The target is a flavodoxin domain-containing protein from Chitinophagaceae.

Target sequence: MKNKDSILNGLIIYNSKYGATRQYAEWLAQALKIPLIRSGETTAAQVTNADFLLIGTPVYMGKFRMLKWIRKNMKNIRNKKLFFFIVNATAPGELAKRDKFVLDNLPGEIRAKSSIYFLPGRLIHKKLTLFDRLMVAIGVRIEKNPEKRKAMRSDLDAVKKDNLTPLINSVNDFYYRGQLLSSTSVATHG

Starting minibinder: MPEYIYLEFDGELYALEVSELEEDRLEFARQMARVQNDARANGEGEEPLMAFAEEREDLFNIAQ

A model of the two together, with the target as the first chain:
Amino acid sequence: MKNKDSILNGLIIYNSKYGATRQYAEWLAQALKIPLIRSGETTAAQVTNADFLLIGTPVYMGKFRMLKWIRKNMKNIRNKKLFFFIVNATAPGELAKRDKFVLDNLPGEIRAKSSIYFLPGRLIHKKLTLFDRLMVAIGVRIEKNPEKRKAMRSDLDAVKKDNLTPLINSVNDFYYRGQLLSSTSVATHG
Amino acid sequence: MPEYIYLEFDGELYALEVSELEEDRLEFARQMARVQNDARANGEGEEPLMAFAEEREDLFNIAQ
């Protein structure tokens, strides 16, 4: 989306452990025609140069994997338009759990200014680390609903491109509104 | 000389290498091992570990 006519520069920054967040980030980059970078590879200059950010993270043990990155980069991001896409793989999203994750992970200043989207993810048992296998095994034992317990023992893949439609529409709406305001502002040199 | 945290669950031994765990996972693994070791010292079964886990149900949500 880079061009000399006051085009807003977007950047997608993500962290992904097992690939679901990366897949969503790749589809977003393709659909929105904006660059994509892994959080560990970002530079301060890349973040400063962006007018808006899409920040992608899984939820892992109740926390965003991007939380450390967010805290480190707070000064550079707090005044930008932020879109969060948060991948929660194995729990069908209960609204109360979503609210808890957001409150626990996002500072109020960021939360109040951000558009936040939850996306379903995946769980592929043979790809889990030893620690994550233990966590899932215990999670299965404490789950009281027999149908949910059975589902947790199986592989789950709910990652699909169509899950992104509300986020894509929101980014496009922001982008084209920014274009209209930029054109109007050029007429007033005040 | 890798350091390990040992946990037994469902008849399996989980030998978790400390250097491979991020800080919050390491802290949680140590808490679970302490609960399990204390239970054994008291002649108890898995009930203390399960109670510990049930109180922290949200931590067992693994997202990709």
């Amino acid at each position: 989306m880079k061009n000399k006519d006051s085009i807003l520069n977007g950047l997608i920054i993500y962290n992904s452990k097992y690939g679901a967040t990366r897949q969503y980030a790749e589809w977003l980059a393709q659909a929105l025609k904006i660059p994509l970078i892994r959080s560990g590879e970002t530079t301060a200059a890349q973040v400063t140069n962006a007018d808006f950010l899409l920040i992608g993270t899984p939820v892992y043990m109740g926390k965003f994997r991007m939380l450390k990155w967010i805290r480190k980069n707070m000064k550079n991001i707090r005044n930008k338009k932020l879109f969060f896409f948060i991948v929660n793989a194995t729990a069908p999203g209960e609204l109360a759990k979503r609210d808890k994750f957001v409150l626990d992970n996002l500072p109020g200043e960021i939360r109040a200014k951000s558009s936040i989207y939850f996306l379903p993810g995946r769980l592929i048992h043979k790809k889990l680390t030893l620690f994550d296998r233990l966590m899932v095994a215990i999670g299965v034992r404490i789950e009281k609903n027999p149908e949910k317990r059975k589902a947790m023992r199986s592989d789950l893949d709910a990652v699909k491109k169509d899950n992104l439609t509300p986020l894509i529409n929101s980014v496009n709406d922001f982008y084209y509104r920014g274009q209209l305001l930029s054109s109007t502002s050029v007429a007033t040199h005040g | 000389m890798p350091e390990y945290i040992y946990l037994e669950f469902d008849g399996e031994l989980y030998a978790l290498e400390v250097s491979e765990l991020e800080e919050d996972r390491l802290e949680f693994a140590r808490q679970m091992a302490r609960v399990q070791n204390d239970a054994r010292a008291n002649g108890e079964g898995e009930e203390p570990l399960m109670a510990f886990a049930e109180e922290r149900e949200d931590l067992f949500n693994i997202a990709q």

All structures and binding effects here are predicted by computation rather than measured.

## Mutant 1

Problem: The binder's replacements are methionine 32 to phenylalanine, glutamate 46 to aspartate and alanine 63 to valine. Met32 grazes a hydrophobic target helix, Glu46 pairs with target Arg141, and Ala63 hydrogen-bonds to target Val59's backbone. Should this mutant bind worse than the starting design?

Solution: No, it is predicted to bind about the same. Phe32 reaches target Ile138 and Asp46 keeps the salt bridge, but Val63 loses the backbone bond, so gains and losses may cancel. The starting design remains the current lead.

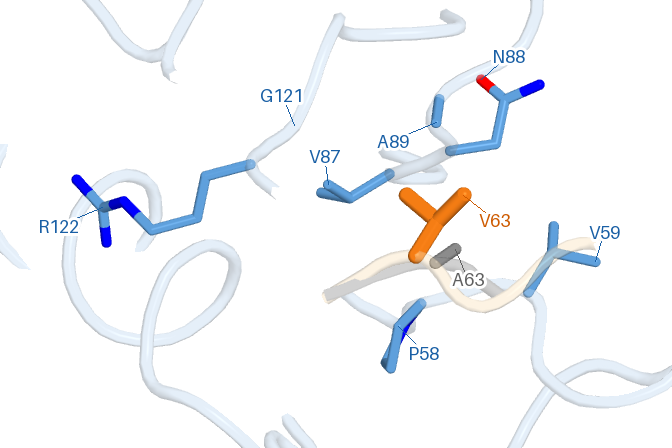
Alanine 63 to valine near target Val59, Val87, Asn88 and Ala89, with the old side chain gray, the new orange and the target blue. In every panel, a dashed line is a polar contact in that particular model; the text goes by what most predictions agree on, which may be fewer bonds.

## Mutant 2

Problem: The binder takes phenylalanine 28 to serine, methionine 32 to glutamate and isoleucine 62 to valine. Phe28 rests on target Met61 and Met135, Met32 hardly reaches the target, and Ile62 contacts target Tyr60, Met135 and Val136. Is binding up, down or flat?

Solution: Far down, in the prediction, and the binder cannot be placed reliably. Shrinking hydrophobic side chains while adding charge beside a greasy surface probably undermines the packing.

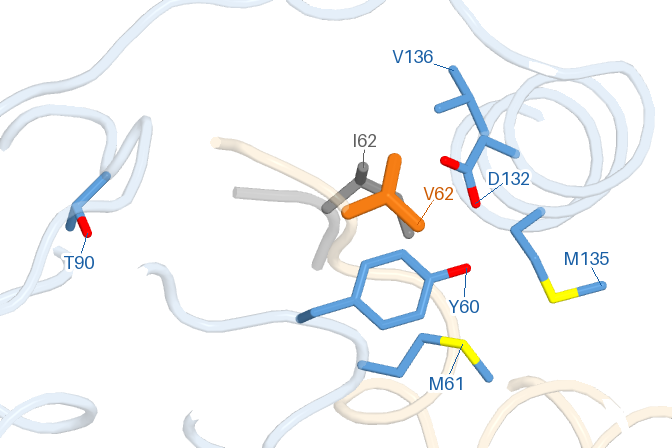
Isoleucine 62 to valine near target Tyr60, Met135 and Val136.

## Mutant 3

Problem: Consider binder phenylalanine 9 to tyrosine, methionine 32 to valine and alanine 63 to glycine. Phe9 lies against target Leu134, Ala137, Ile138 and Arg141, Met32 skims that helix, and Ala63 meets target Val59, Asn88 and Ala89. Good idea or bad?

Solution: Bad idea; predicted binding drops. Binder Tyr9 and Asp10 lose target Arg141, while Val32 and Gly63 contribute little contact. No single replacement can be blamed.

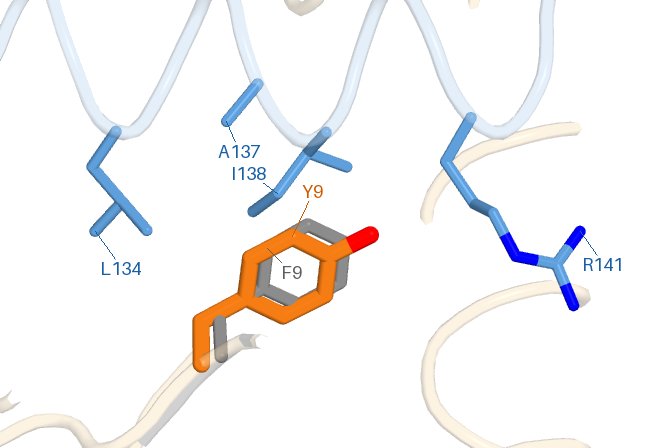
Phenylalanine 9 to tyrosine near target Leu134, Ala137, Ile138 and Arg141.

## Mutant 4

Problem: The binder's strand residue Tyr14 covers target Leu130, Arg133 and Leu134. What does tyrosine 14 to phenylalanine do to affinity?

Solution: Nothing meaningful; predicted affinity holds steady. Phe14 keeps the same partners, suggesting that the hydroxyl is dispensable.

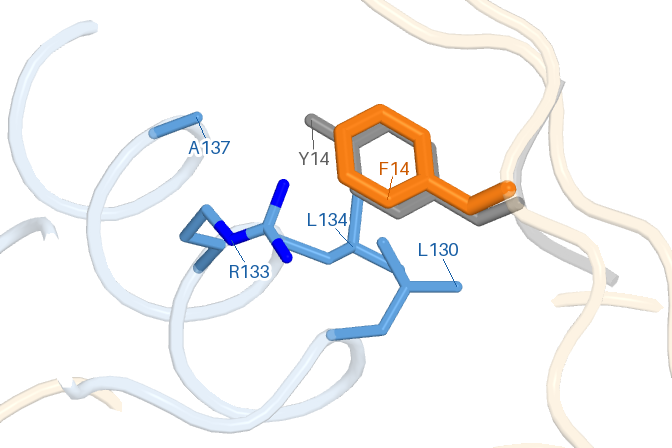
Tyrosine 14 to phenylalanine near target Leu130, Arg133 and Leu134.

## Mutant 5

Problem: On the same binder strand, Leu16 touches target Leu130 and Phe131. Does leucine 16 to phenylalanine raise, lower or preserve binding?

Solution: It preserves predicted binding. The ring also reaches target Leu134, but leucine apparently covers this patch well enough.

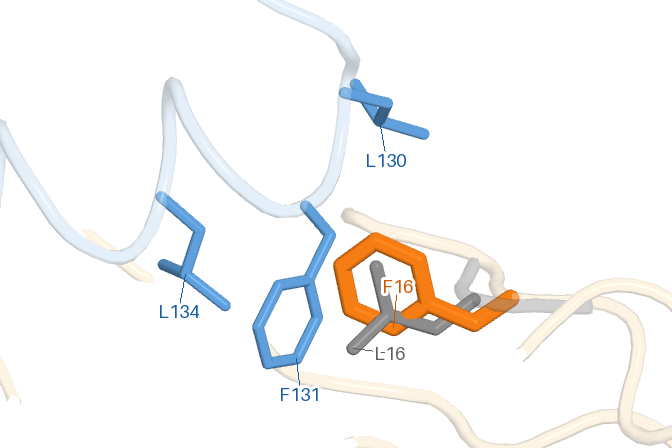
Leucine 16 to phenylalanine near target Leu130, Phe131 and Leu134.

## Mutant 6

Problem: The binder combines tyrosine 14 to phenylalanine, glutamate 22 to tyrosine and glutamine 64 to aspartate. Tyr14 covers target Leu130, Arg133 and Leu134, Glu22 brushes target Arg65, and the terminal Gln64 leans on target Tyr18, Arg122 and Leu123. Should we expect weaker binding?

Solution: No, it should bind better, by prediction, and this mutant becomes the current lead. Asp64 hydrogen-bonds to target Ser16, Thr21 and the backbone of the intervening loop. Such loops typically cradle a phosphate in flavodoxins, which a carboxylate could mimic. Since Phe14 is neutral alone and Tyr22 makes no lasting contact, Asp64 is the likeliest cause, though it is not tested alone.

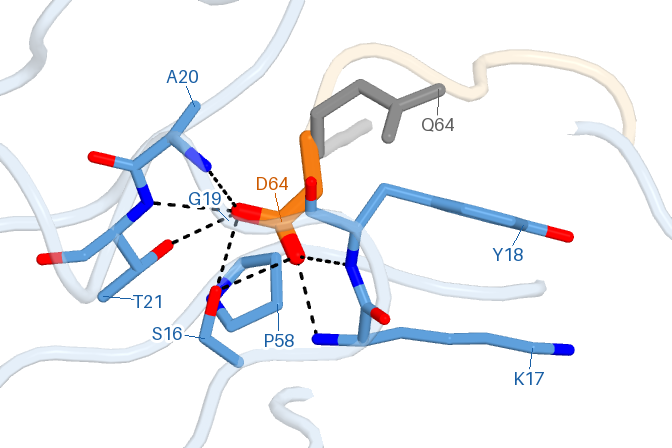
Glutamine 64 to aspartate beside the target segment from Ser16 to Thr21.

## Mutant 7

Problem: The binder takes phenylalanine 14 to tryptophan, glutamate 46 to proline and glutamate 57 to glutamine. Phe14 covers target Leu130, Arg133 and Leu134, while the helical Glu46 and Glu57 pair with target Arg141 and Lys97, respectively. Up, down or flat?

Solution: Down, as modelled. Trp14 keeps its partners and Gln57 hydrogen-bonds to target Glu143, but both salt bridges vanish, as does one between binder Glu12 and target Arg133. Those losses may be responsible, and proline could also disturb the helix.

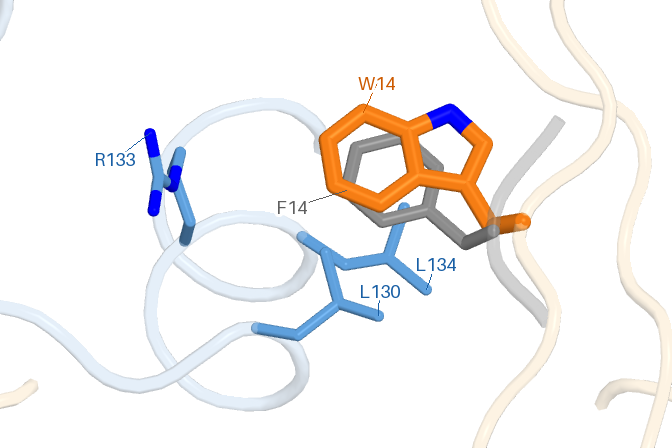
Phenylalanine 14 to tryptophan near target Leu130, Arg133 and Leu134.

## Mutant 8

Problem: Consider binder phenylalanine 14 to isoleucine, asparagine 61 to leucine and alanine 63 to glutamine. Phe14 spans target Leu130, Arg133 and Leu134. In the tail, Asn61 grazes the target around Asn88, and Ala63 nestles against target Asn88, Ala89 and Gly121. Good idea or bad?

Solution: Bad idea; predicted binding falls sharply. Ile14 retains only target Leu130, and Leu61 finds no stable partner. Gln63 hydrogen-bonds to the backbone of target Ala89 and Gly121, but its bulk may crowd the tail, compounding the lost strand packing.

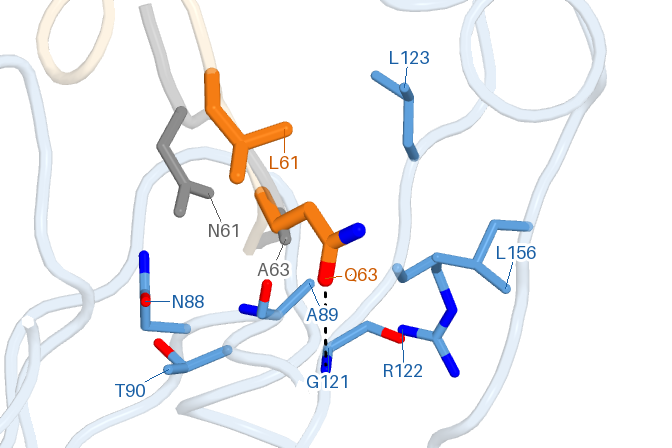
Alanine 63 to glutamine and asparagine 61 to leucine near target Asn88, Ala89, Thr90 and Gly121.

## Mutant 9

Problem: Phe60, in the binder's tail, sits against target Met135, Ile138, Gly139 and Ile142. What does phenylalanine 60 to threonine do to affinity?

Solution: It lowers predicted affinity. Thr60 touches only target Gly139 and Met152, and is probably too small and polar to cover the hydrophobic helix face.

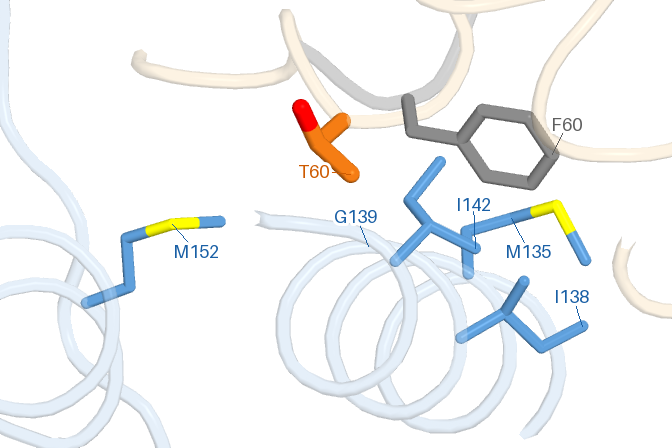
Phenylalanine 60 to threonine near target Met135, Ile138, Gly139, Ile142 and Met152.

## Mutant 10

Problem: Leu59, ending the binder's second helix, contacts target Met61. Does leucine 59 to glutamine raise, lower or preserve binding?

Solution: Binding is predicted to be preserved. Gln59 still lies against that methionine, so the contact seems not to require a fully hydrophobic side chain.

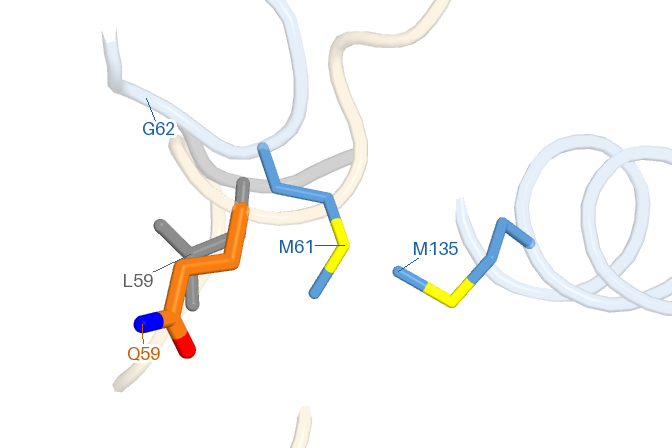
Leucine 59 to glutamine near target Met61, Gly62 and Met135.

## Mutant 11

Problem: Asp24, in the binder's first helix, forms a salt bridge with target Lys63. Should aspartate 24 to glutamine bind worse than the current lead?

Solution: No, about the same is expected. Gln24 lies against target Met61 and Lys63 and hydrogen-bonds to the methionine's backbone, which may offset the lost charge pair.

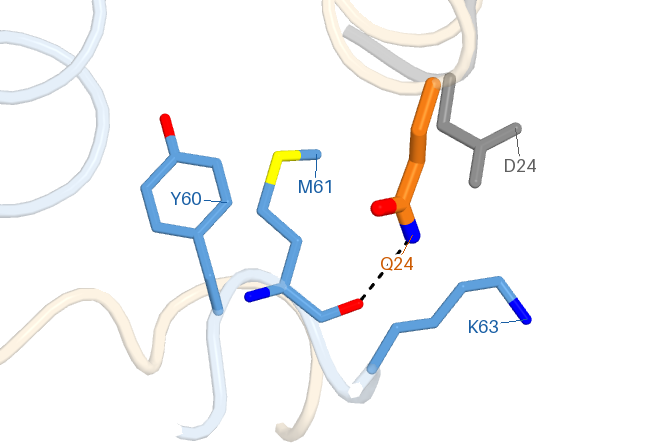
Aspartate 24 to glutamine near target Tyr60, Met61 and Lys63.

## Mutant 12

Problem: The binder takes arginine 25 to phenylalanine, glutamate 46 to lysine and aspartate 64 to phenylalanine. Arg25 touches target Tyr60, Met61 and Phe131, Glu46 pairs with target Arg141, and Asp64 hydrogen-bonds within the target's Ser16 loop. Up, down or flat?

Solution: Down, in the prediction. Phe25 keeps the packing, but Lys46 brings positive charge to target Arg141, and Phe64 leaves the loop for target Tyr60, Leu123, Asp132 and Val136. Repulsion and lost hydrogen bonds could both contribute.

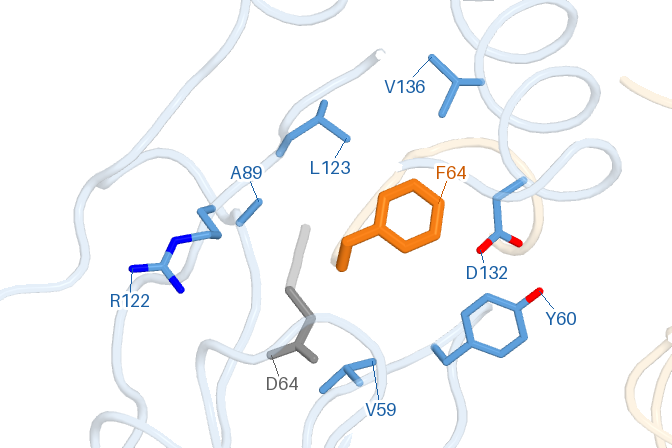
Aspartate 64 to phenylalanine near target Tyr60, Leu123, Asp132 and Val136, with the old binder overlaid on the new pose.

## Mutant 13

Problem: Consider binder arginine 25 to valine, alanine 53 to leucine and isoleucine 62 to leucine. Arg25 touches target Tyr60, Met61 and Phe131, Ala53 meets target Ile142, and Ile62 contacts target Tyr60, Asp132 and Val136. Good idea or bad?

Solution: Neither, really; predicted binding holds steady. Val25 keeps target Phe131, Leu53 shifts to target Ile138, and Leu62 retains its partners. Hydrophobic coverage apparently remains adequate.

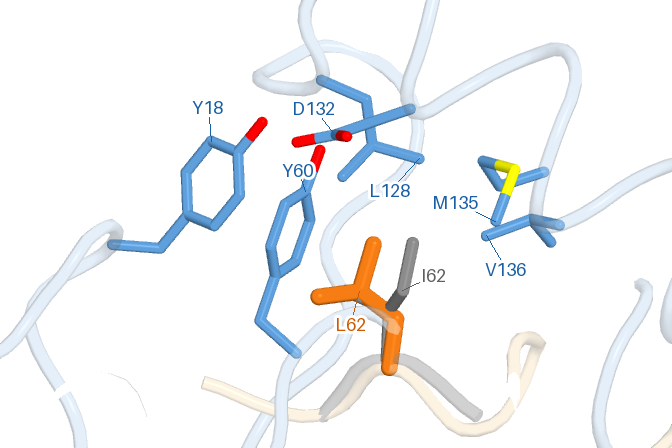
Isoleucine 62 to leucine near target Tyr60, Asp132 and Val136.

## Mutant 14

Problem: Besides touching target Tyr60, Met61 and Phe131, binder Arg25 sits near the positive target Lys17. What does arginine 25 to valine do alone?

Solution: Nothing meaningful to predicted affinity. Of those partners, Val25 keeps only Phe131, so relief from repulsion may balance the reduced packing.

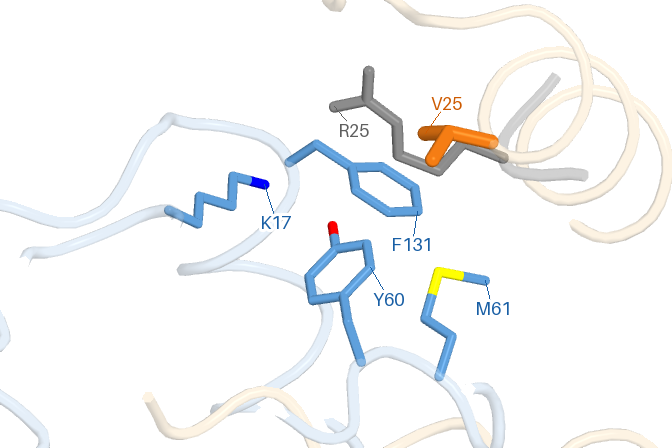
Arginine 25 to valine near target Lys17, Tyr60, Met61 and Phe131.

## Mutant 15

Problem: Binder Asp24 pairs with target Lys63. Does aspartate 24 to alanine raise, lower or preserve binding?

Solution: It lowers predicted binding. Ala24 only brushes target Met61 and, unlike glutamine, seems to offer nothing in exchange for the salt bridge.

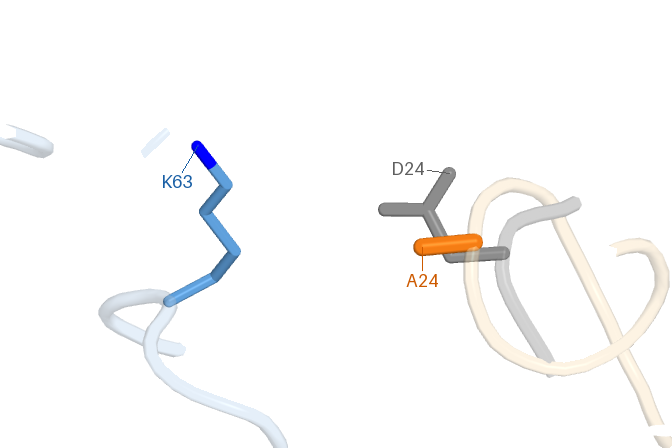
Aspartate 24 to alanine near target Lys63.

## Mutant 16

Problem: The binder combines leucine 16 to phenylalanine, aspartate 24 to asparagine and glutamate 46 to methionine. Leu16 touches target Leu130 and Phe131, while Asp24 and Glu46 pair with target Lys63 and Arg141, respectively. Should we expect weaker binding?

Solution: Yes, it is predicted to bind worse than the current lead. Phe16 again adds target Leu134, but Asn24 scarcely reaches the target and Met46 has no lasting contact. As Phe16 is neutral in Mutant 5, the missing salt bridges are the likelier cause.

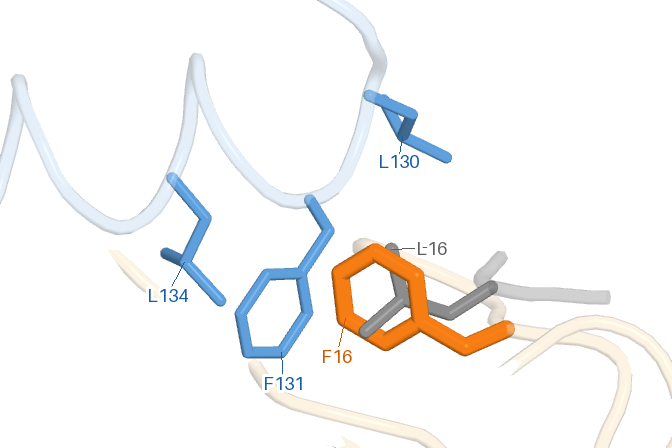
Leucine 16 to phenylalanine near target Leu130, Phe131 and Leu134.

## Mutant 17

Problem: Binder Ala63 touches target Asn88, Ala89 and Gly121 and hydrogen-bonds to target Arg122's backbone. With alanine 63 to glycine, is binding up, down or flat?

Solution: Up, as modelled, and this mutant becomes the current lead. Gly63 forms backbone hydrogen bonds with target Val59, Asn88 and Ala89, probably because losing the methyl lets the tail settle closer. Mutant 3 fares worse with this same replacement, but it carries other changes and lacks Asp64, so context appears to matter.

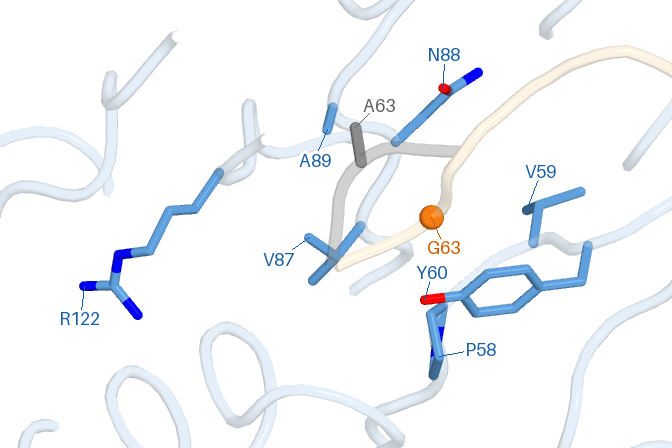
Alanine 63 to glycine near target Val59, Asn88, Ala89 and Arg122.

## Mutant 18

Problem: Phe28, in the binder's first helix, rests on target Met61 and Met135. Is phenylalanine 28 to tyrosine a good idea or a bad one?

Solution: Bad idea; predicted binding drops. Tyr28 touches the same methionines, so the contacts do not explain the loss, though a hydroxyl may be costly in these nonpolar surroundings.

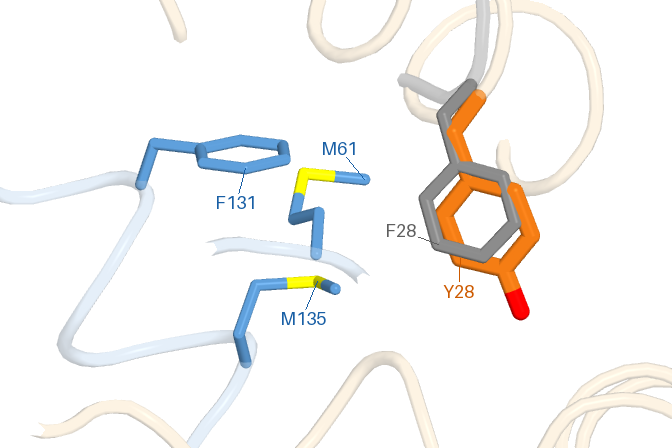
Phenylalanine 28 to tyrosine near target Met61, Phe131 and Met135.

## What the target wants

The best design is Mutant 17, confidently modelled and predicted to bind far better than the start. It carries tyrosine 14 to phenylalanine, glutamate 22 to tyrosine, alanine 63 to glycine and glutamine 64 to aspartate.

Final sequence: MPEYIYLEFDGELFALEVSELYEDRLEFARQMARVQNDARANGEGEEPLMAFAEEREDLFNIGD

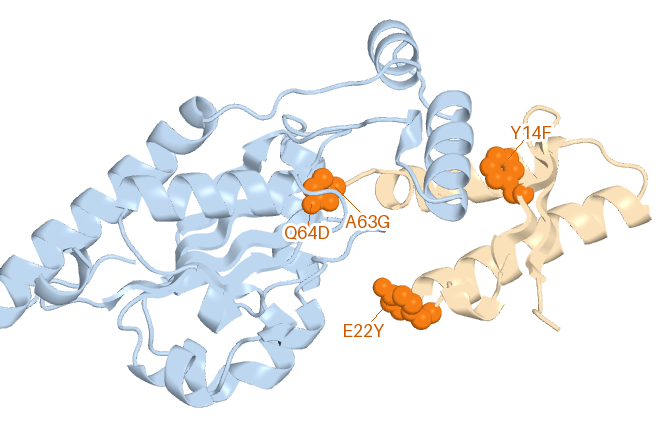
The final complex, with the target pale blue, the binder pale orange and the changed side chains as orange spheres.

The predictions favor a binder tail ending in Gly63 and Asp64, offering its backbone to target Val59, Asn88 and Ala89 and a carboxylate to the target's Ser16 loop. They also favor hydrophobic cover for the target helix from Leu130 to Ile142, supplied by binder Phe9, Phe14, Leu16, Phe28, Phe60 and Ile62. Around that patch, binder Glu46 suits target Arg141, and binder position 24 suits aspartate or glutamine beside target Lys63. Binder positions 16, 25 and 59 tolerate the single replacements tried.

The predictions argue against threonine at binder position 60, tyrosine at 28 and alanine at 24. Less certainly, because the evidence comes from combined replacements, they discourage removing the acid at 46, losing the ring at 14, or placing bulky side chains at 63 and 64.